# Side-chain replacements in a nanobody designed against a cupin domain

The target was an (S)-ureidoglycine aminohydrolase cupin domain-containing protein from Cellvibrionales.

Target sequence: MSAKAEVSILGLNADQLREMELESIPPWPDELVLSGTNKHWQKILHLGEFVVVLYESEAAVIDVSYPFPYDEYVLVLEGEVILTSTSGERQRYSVGESFVVPKGWMGTWDMPVKYREKIVVERKAWDESEG

Starting nanobody, numbered sequentially along the chain: DVQLVESGGGLVQAGGSLRLSCAASGFTKTSLYSYWGRQAPGKGREWVSGIGGLRFPPAYASSVKGRFTISRDNAKNTLYLQMNNLKPEDTALYYCARKEVTQEGGVLYDRLHWGQGTQVTVSS

Modelled complex:
Amino acid sequence: MSAKAEVSILGLNADQLREMELESIPPWPDELVLSGTNKHWQKILHLGEFVVVLYESEAAVIDVSYPFPYDEYVLVLEGEVILTSTSGERQRYSVGESFVVPKGWMGTWDMPVKYREKIVVERKAWDESEG
Amino acid sequence: DVQLVESGGGLVQAGGSLRLSCAASGFTKTSLYSYWGRQAPGKGREWVSGIGGLRFPPAYASSVKGRFTISRDNAKNTLYLQMNNLKPEDTALYYCARKEVTQEGGVLYDRLHWGQGTQVTVSS
């Protein structure tokens, strides 16, 4: 009916995902950086019933020593990540692979090279944690 | 409209403590992170401490690390700054800020909201 209120598909093609310039975000507290650099970026692409985010980090090993506040779906776009839980379980994912970090997970994120991912989180859970 | 109102400032002796509060209202729960900044007389604004979600754990400027603690109560929509072992160089107008992202017609906008500040004066 109204052209101004029409809802449109939000396209996220491969070139946009790979090449989109992201915004610098505050560095991790030094005590969480086990090695590497402490520079990372993100950009929210959509705020609806899901939140869609691009995230990028320079090579680093980050100790996420507090529980994930929500289920986080991840698609790896560049580089790789080695996830080691606090119980010692290790998993490796690279470009084109996806995984879910379940709520409550704690561990290290080892990104041996520049790393980029797409993240999807349920909106209510995002708002409760980020708000 | 988002409003941010700081309170808890005042005059305190060096070595003392204060707890600042920042009450938020009118927001849509789309924030990315919140932080405290300060502006001392004759100086520019200085980021002091920030907190958000997963990728924004509590963080501190080196000048306050170990003495200040940031926290928030999402149920009360309130951000706090516990300031211990205060020094005369901590004297400043302390303000809170909240960064939100909104989406209008498929376009995302970053919006930064600021409070008016609360004065902290530390006497030697």

Every structure and change in binding described here was computed, not measured.

## Variant 1: Y33E

Y33, in the binder's CDR1 loop, rested against target P26. With glutamate there, predicted binding was far weaker than for the starting design, which remained the baseline. No reliable bound structure emerged. Aromatic rings stack well on proline, and a charged side chain was probably a poor substitute.

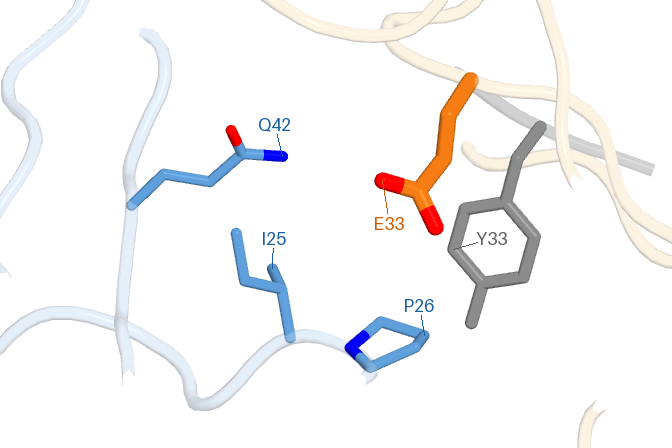
Y33E near target I25, P26 and Q42, with the old side chain gray, the new one orange and target residues blue. Here and below, any dashes link polar atoms that lie close in one sampled model; the text counts only contacts that most of the models share.

## Variant 2: P57M and D110K

P57 in CDR2 touched target W28, P29 and Y66, while D110 in CDR3 lay near the likewise negative target E23. Per the model, the pair probably impaired recognition severely, and it was dropped. The binder could not be placed with confidence. Losing proline's rigidity may have outweighed any benefit of reversing the charge, but neither replacement was tested alone.

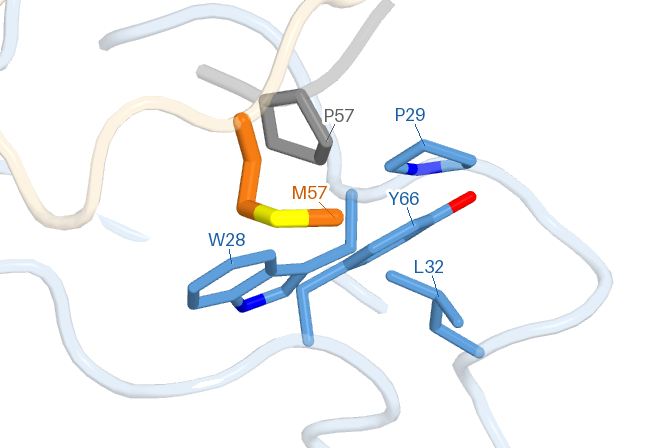
P57M beside target W28, P29, L32 and Y66.

## Variant 3: R55W

R55 in CDR2 lay against target W28 and Y55 and formed salt bridges with target E72 and E117. In the presence of R55W, modelled binding appeared greatly diminished, so arginine stayed. Tryptophan touched target Q42, Y55, I119 and W126, but this packing apparently could not make up for leaving the glutamates without a positive partner.

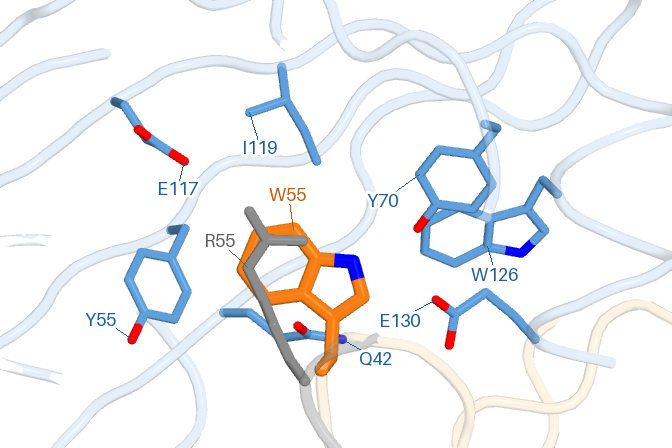
R55W among target Q42, Y55, E117, I119 and W126.

## Variant 4: F56I

F56 in CDR2 sat against target I25 and P26. The prediction for F56I read as a probable large loss in affinity, and the baseline held. Isoleucine met target W28 and H40 instead, while binder R55 took over L54's contacts with target Y66 and F68. This suggested that the ring had helped position the whole loop.

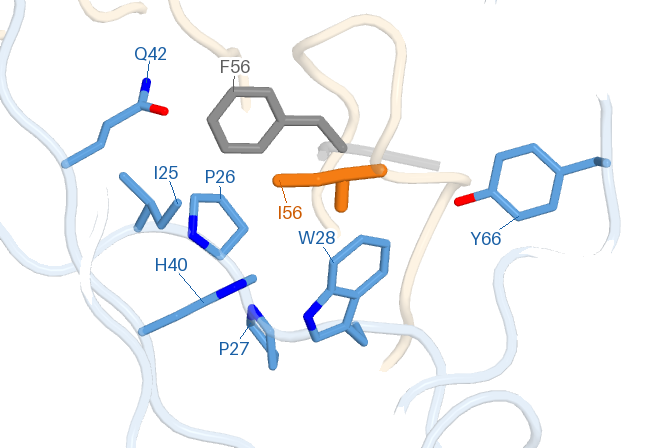
F56I with target I25, P26, W28 and H40.

## Variant 5: S31I and L108V

S31 in CDR1 only grazed target W126, E130 and G131, while L108 in CDR3 contacted target I44, L45 and L47. Against the baseline, predicted binding was stronger, and both replacements were carried forward.

I31 and the binder's framework residue R72 now leaned on target G131, whereas V108 kept only target I44. Better packing around the end of the target chain was a plausible cause, though neither replacement could be credited separately.

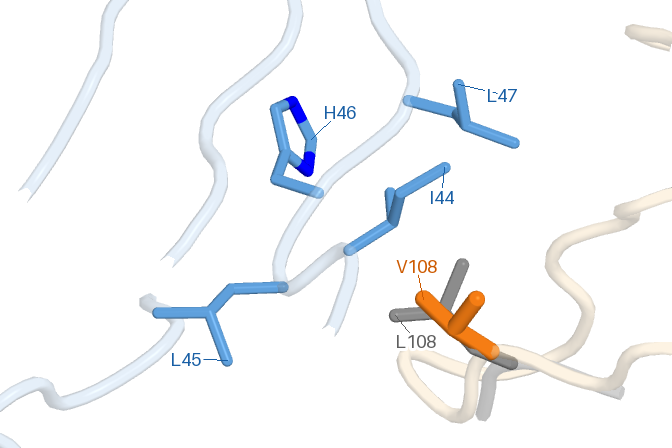
L108V beside target I44, L45, H46 and L47.

## Variant 6: G52V and F56W

In CDR2, G52 made marginal contact with target S129 and E130, and F56 lay on target I25 and P26. Enlarging both probably impaired recognition severely, according to the model, and neither change was kept.

V52 reached target P26, W56 met target I25, W28 and Y55, and binder L54 lost its backbone hydrogen bond to target Y66 and its packing with target F68 and Y70. The added bulk may have displaced the loop.

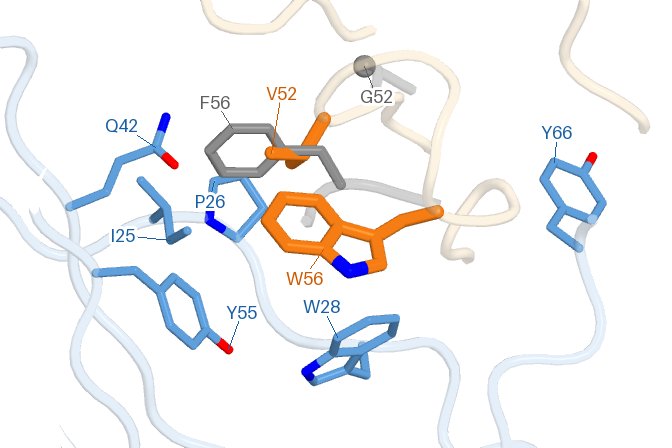
G52V and F56W near target I25, P26, W28 and Y55, with the old binder superimposed on the new pose.

## Variant 7: R55G

This replacement removed the binder side chain that paired with target E72 and E117 and touched target W28 and Y55. With glycine present, computed binding appeared sharply diminished, and the variant was discarded. No dependable pose was found, but lost charge, lost packing and a looser backbone could all have contributed.

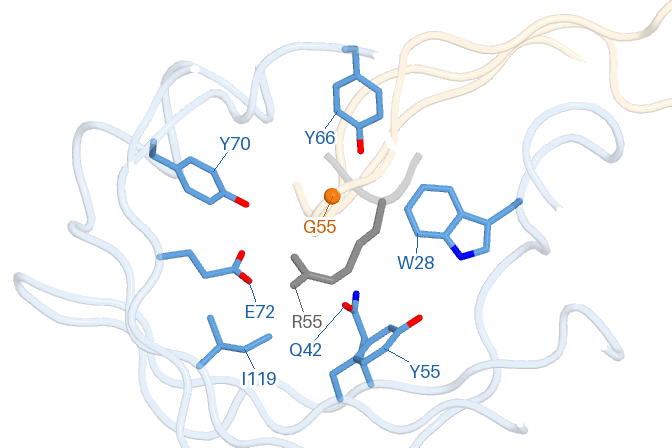
R55G amid target W28, Y55, Y70 and E72.

## Variant 8: R55K and D110H

Lysine replaced the binder arginine bridging target E72 and E117, and histidine replaced the aspartate near target E23. The likely result was a large loss in predicted affinity, so the baseline stood.

K55 still touched target W28 and Y55 but formed neither salt bridge. H110 packed against target I44 and hydrogen-bonded to its backbone. Lysine perhaps lacked the reach of arginine's broad guanidinium group, although a cost from H110 could not be excluded.

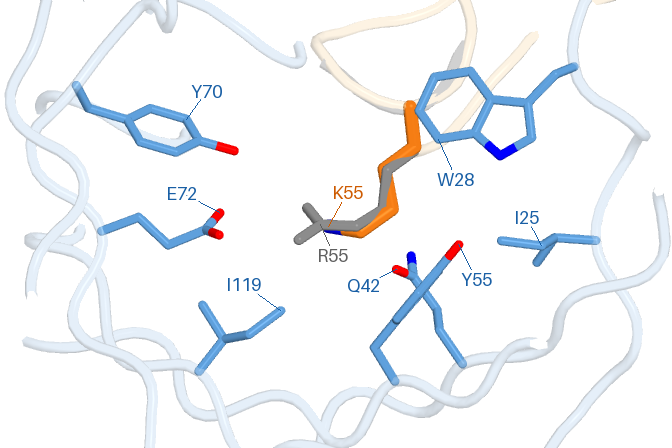
R55K with target W28, Y55 and E72.

## Variant 9: L54I

L54 in CDR2 nestled against target Y66, F68, P69 and Y70, its backbone hydrogen-bonding to target Y66 and E130. Compared with the baseline, L54I was predicted to bind more strongly, and it became the new baseline.

Isoleucine kept those hydrogen bonds and traded target Y70 for V64. Binder S34 and G52 gained hydrogen bonds to the backbone of target G131, while binder R72 lost one, and binder N74 gained one to target E130. Branching closer to the backbone may have seated the loop more snugly.

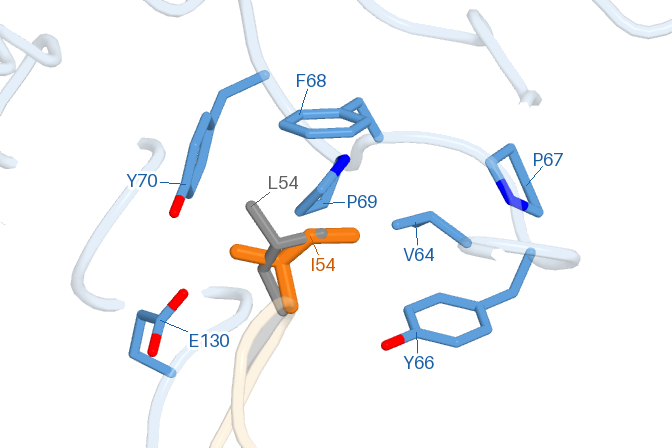
L54I against target V64, Y66, F68, P69 and Y70.

## Variant 10: S34V

S34 in CDR1 hydrogen-bonded to the backbone of target G131. In the model, S34V probably did great harm to recognition, and serine was retained. Valine made no stable target contact, and binder G52 also lost its bond to target G131. The position seemed to need a small side chain able to hydrogen-bond.

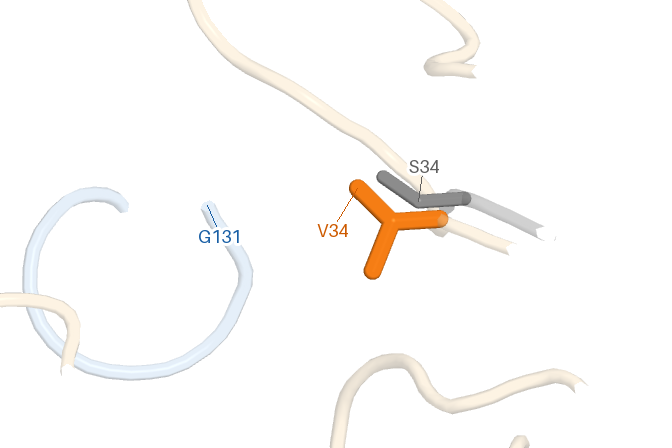
S34V next to target G131.

## Variant 11: R55H

Histidine replaced binder R55, the partner of target W28, Y55, E72 and E117. With R55H, predicted binding appeared much reduced, leaving the baseline unchanged. Histidine touched only target Y55, and binder hydrogen bonds to target E130 and G131 were lost. Shorter and mostly neutral, it presumably could not engage the glutamates.

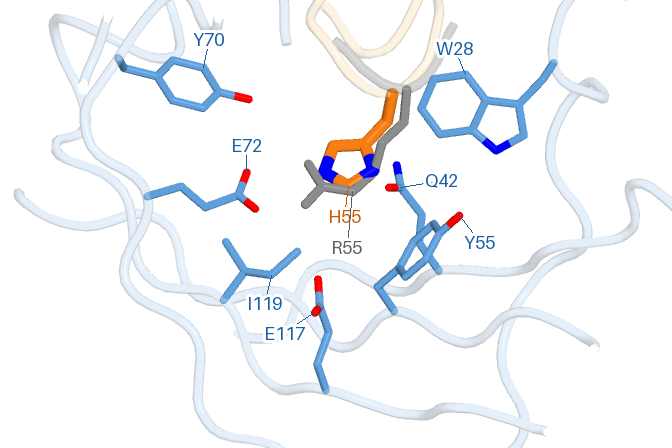
R55H among target W28, Y55, E72 and E117.

## Variant 12: I31P and D110G

Binder I31 rested on target G131, and binder D110 sat near target E23. The calculation pointed to a probable loss in affinity, and the pair was set aside.

P31 still touched target G131 and G110 had no lasting contact, but binder S34 and G52 lost their hydrogen bonds to target G131. Proline restricts a backbone and glycine frees it, so either might have altered loop shape.

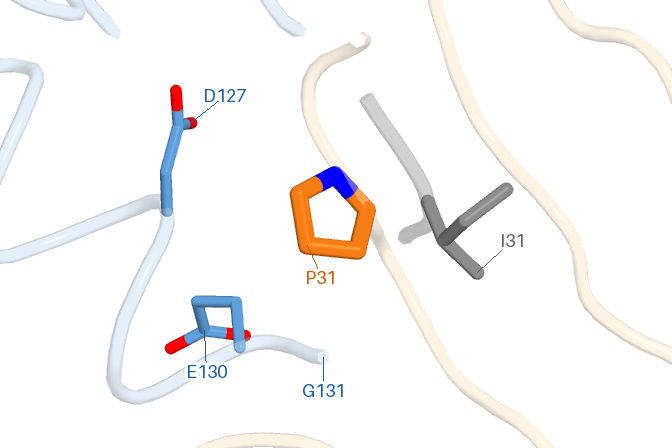
I31P near target D127, E130 and G131.

## Variant 13: R55E and V108T

Binder R55 was paired with target E72 and E117, and binder V108 touched target I44. Relative to the baseline, modelled binding was far weaker, and both replacements were dropped.

E55 touched target W28 and hydrogen-bonded to target Q42, but lost the salt bridges and lay near the negative target E130. T108 added hydrogen bonds to target K43 and the I44 backbone. Given the other results at position 55, charge reversal was the likelier cause, though it was not isolated.

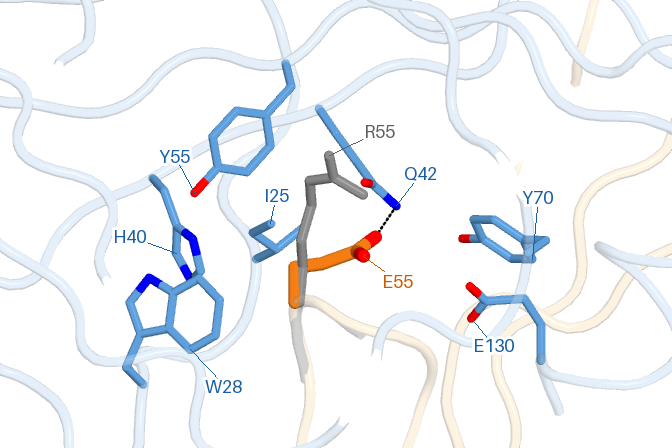
R55E with target W28, Q42, Y55 and E130.

## Variant 14: V101Y

V101 in CDR3 contacted the hydrophobic target residues I44 and L47. Per the model, V101Y probably impaired recognition, so valine stayed. Tyrosine kept target I44 and hydrogen-bonded to target E23, but gave up target L47, and binder S34 and G52 lost their bonds to target G131. The larger ring may have nudged the binder out of position.

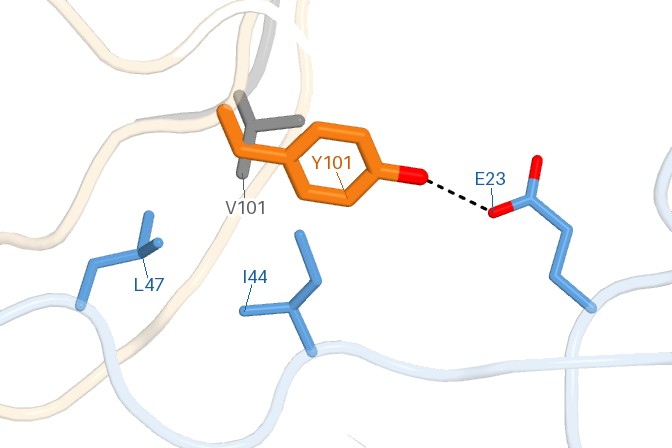
V101Y beside target E23, I44 and L47.

## Variant 15: E104F

E104 in CDR3 only brushed target K4. In the presence of E104F, computed binding appeared essentially unaffected, and the replacement was not adopted. Phenylalanine found no consistent partner, suggesting that this position lay too far out to matter much.

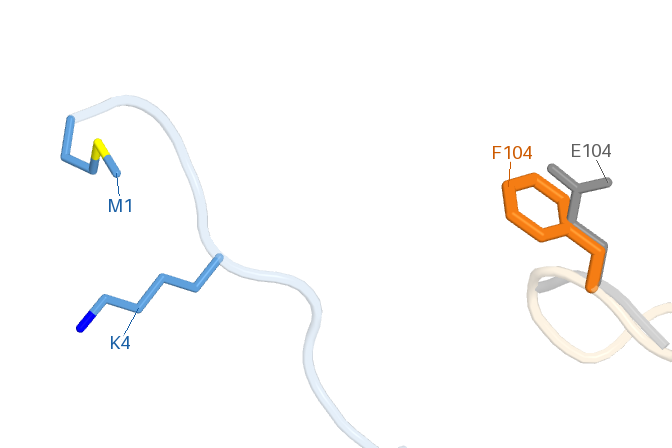
E104F near target M1 and K4.

## Variant 16: I54F

Binder I54 fitted against target V64, Y66, F68 and P69, with backbone hydrogen bonds to target Y66 and E130. I54F read as a probable loss in predicted affinity, and isoleucine was kept.

Phenylalanine had the same packing partners but lost those hydrogen bonds, and the bonds from binder S34 and G52 to target G131 went too. Its bulk probably held the backbone away from the target.

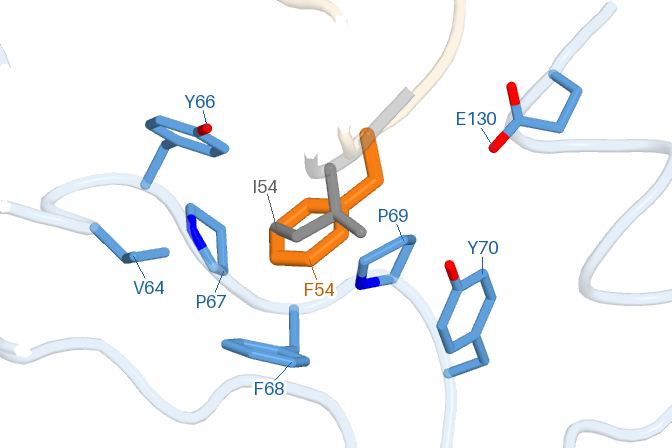
I54F with target V64, Y66, F68, P69 and E130.

## Variant 17: Y33L and G106Y

In this baseline, Y33 in CDR1 only skimmed target P26 and G131, as G106 in CDR3 did target L10. Predicted binding was far weaker with the two replacements, and neither was kept. The model gave no trustworthy complex, so contacts could not explain the result. Either original residue may have supported loop shape.

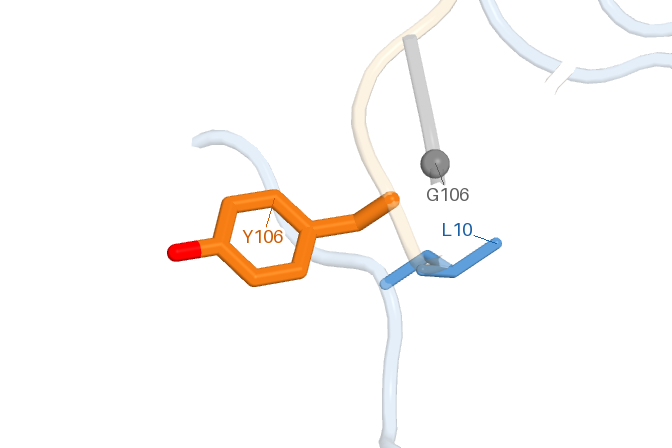
G106Y near target L10.

## The resulting design and what the target wants

The best design by prediction carried S31I, L54I and L108V, and its interface was modelled with moderate confidence.

Final sequence: DVQLVESGGGLVQAGGSLRLSCAASGFTKTILYSYWGRQAPGKGREWVSGIGGIRFPPAYASSVKGRFTISRDNAKNTLYLQMNNLKPEDTALYYCARKEVTQEGGVVYDRLHWGQGTQVTVSS

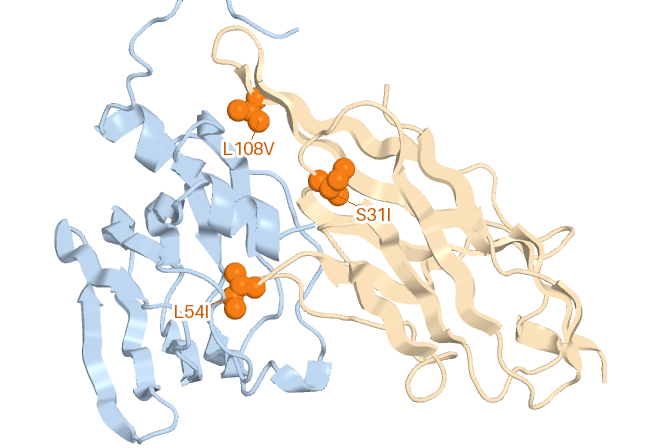
The final complex, with the target pale blue, the binder pale orange and side chains that differ from the start as orange spheres.

The predictions favored an interface built around CDR2, above all arginine at binder position 55, which paired with target E72 and E117 while lying against target W28 and Y55. No substitute tried, even lysine, reproduced those salt bridges. At binder position 54, isoleucine was preferred to leucine or phenylalanine, combining hydrophobic packing with backbone hydrogen bonds. The predictions also favored keeping binder F56 against target P26 and, on less direct evidence, binder P57 against target W28, P29 and Y66.

Around this core, the favored binder held target G131 through S34 and G52, with I31 alongside, and retained Y33. In CDR3, compact hydrophobic V101 and V108 covered target I44, while binder Q103, never varied, engaged target H46 and L47.

The predictions argued against replacing binder R55, adding bulk to CDR2 or position 101, or removing the S34 hydroxyl. Removing the like-charge pairing of binder D110 with target E23 remained an open question, since it was never tried alone. New contacts seldom seemed to compensate when existing salt bridges or backbone hydrogen bonds were lost.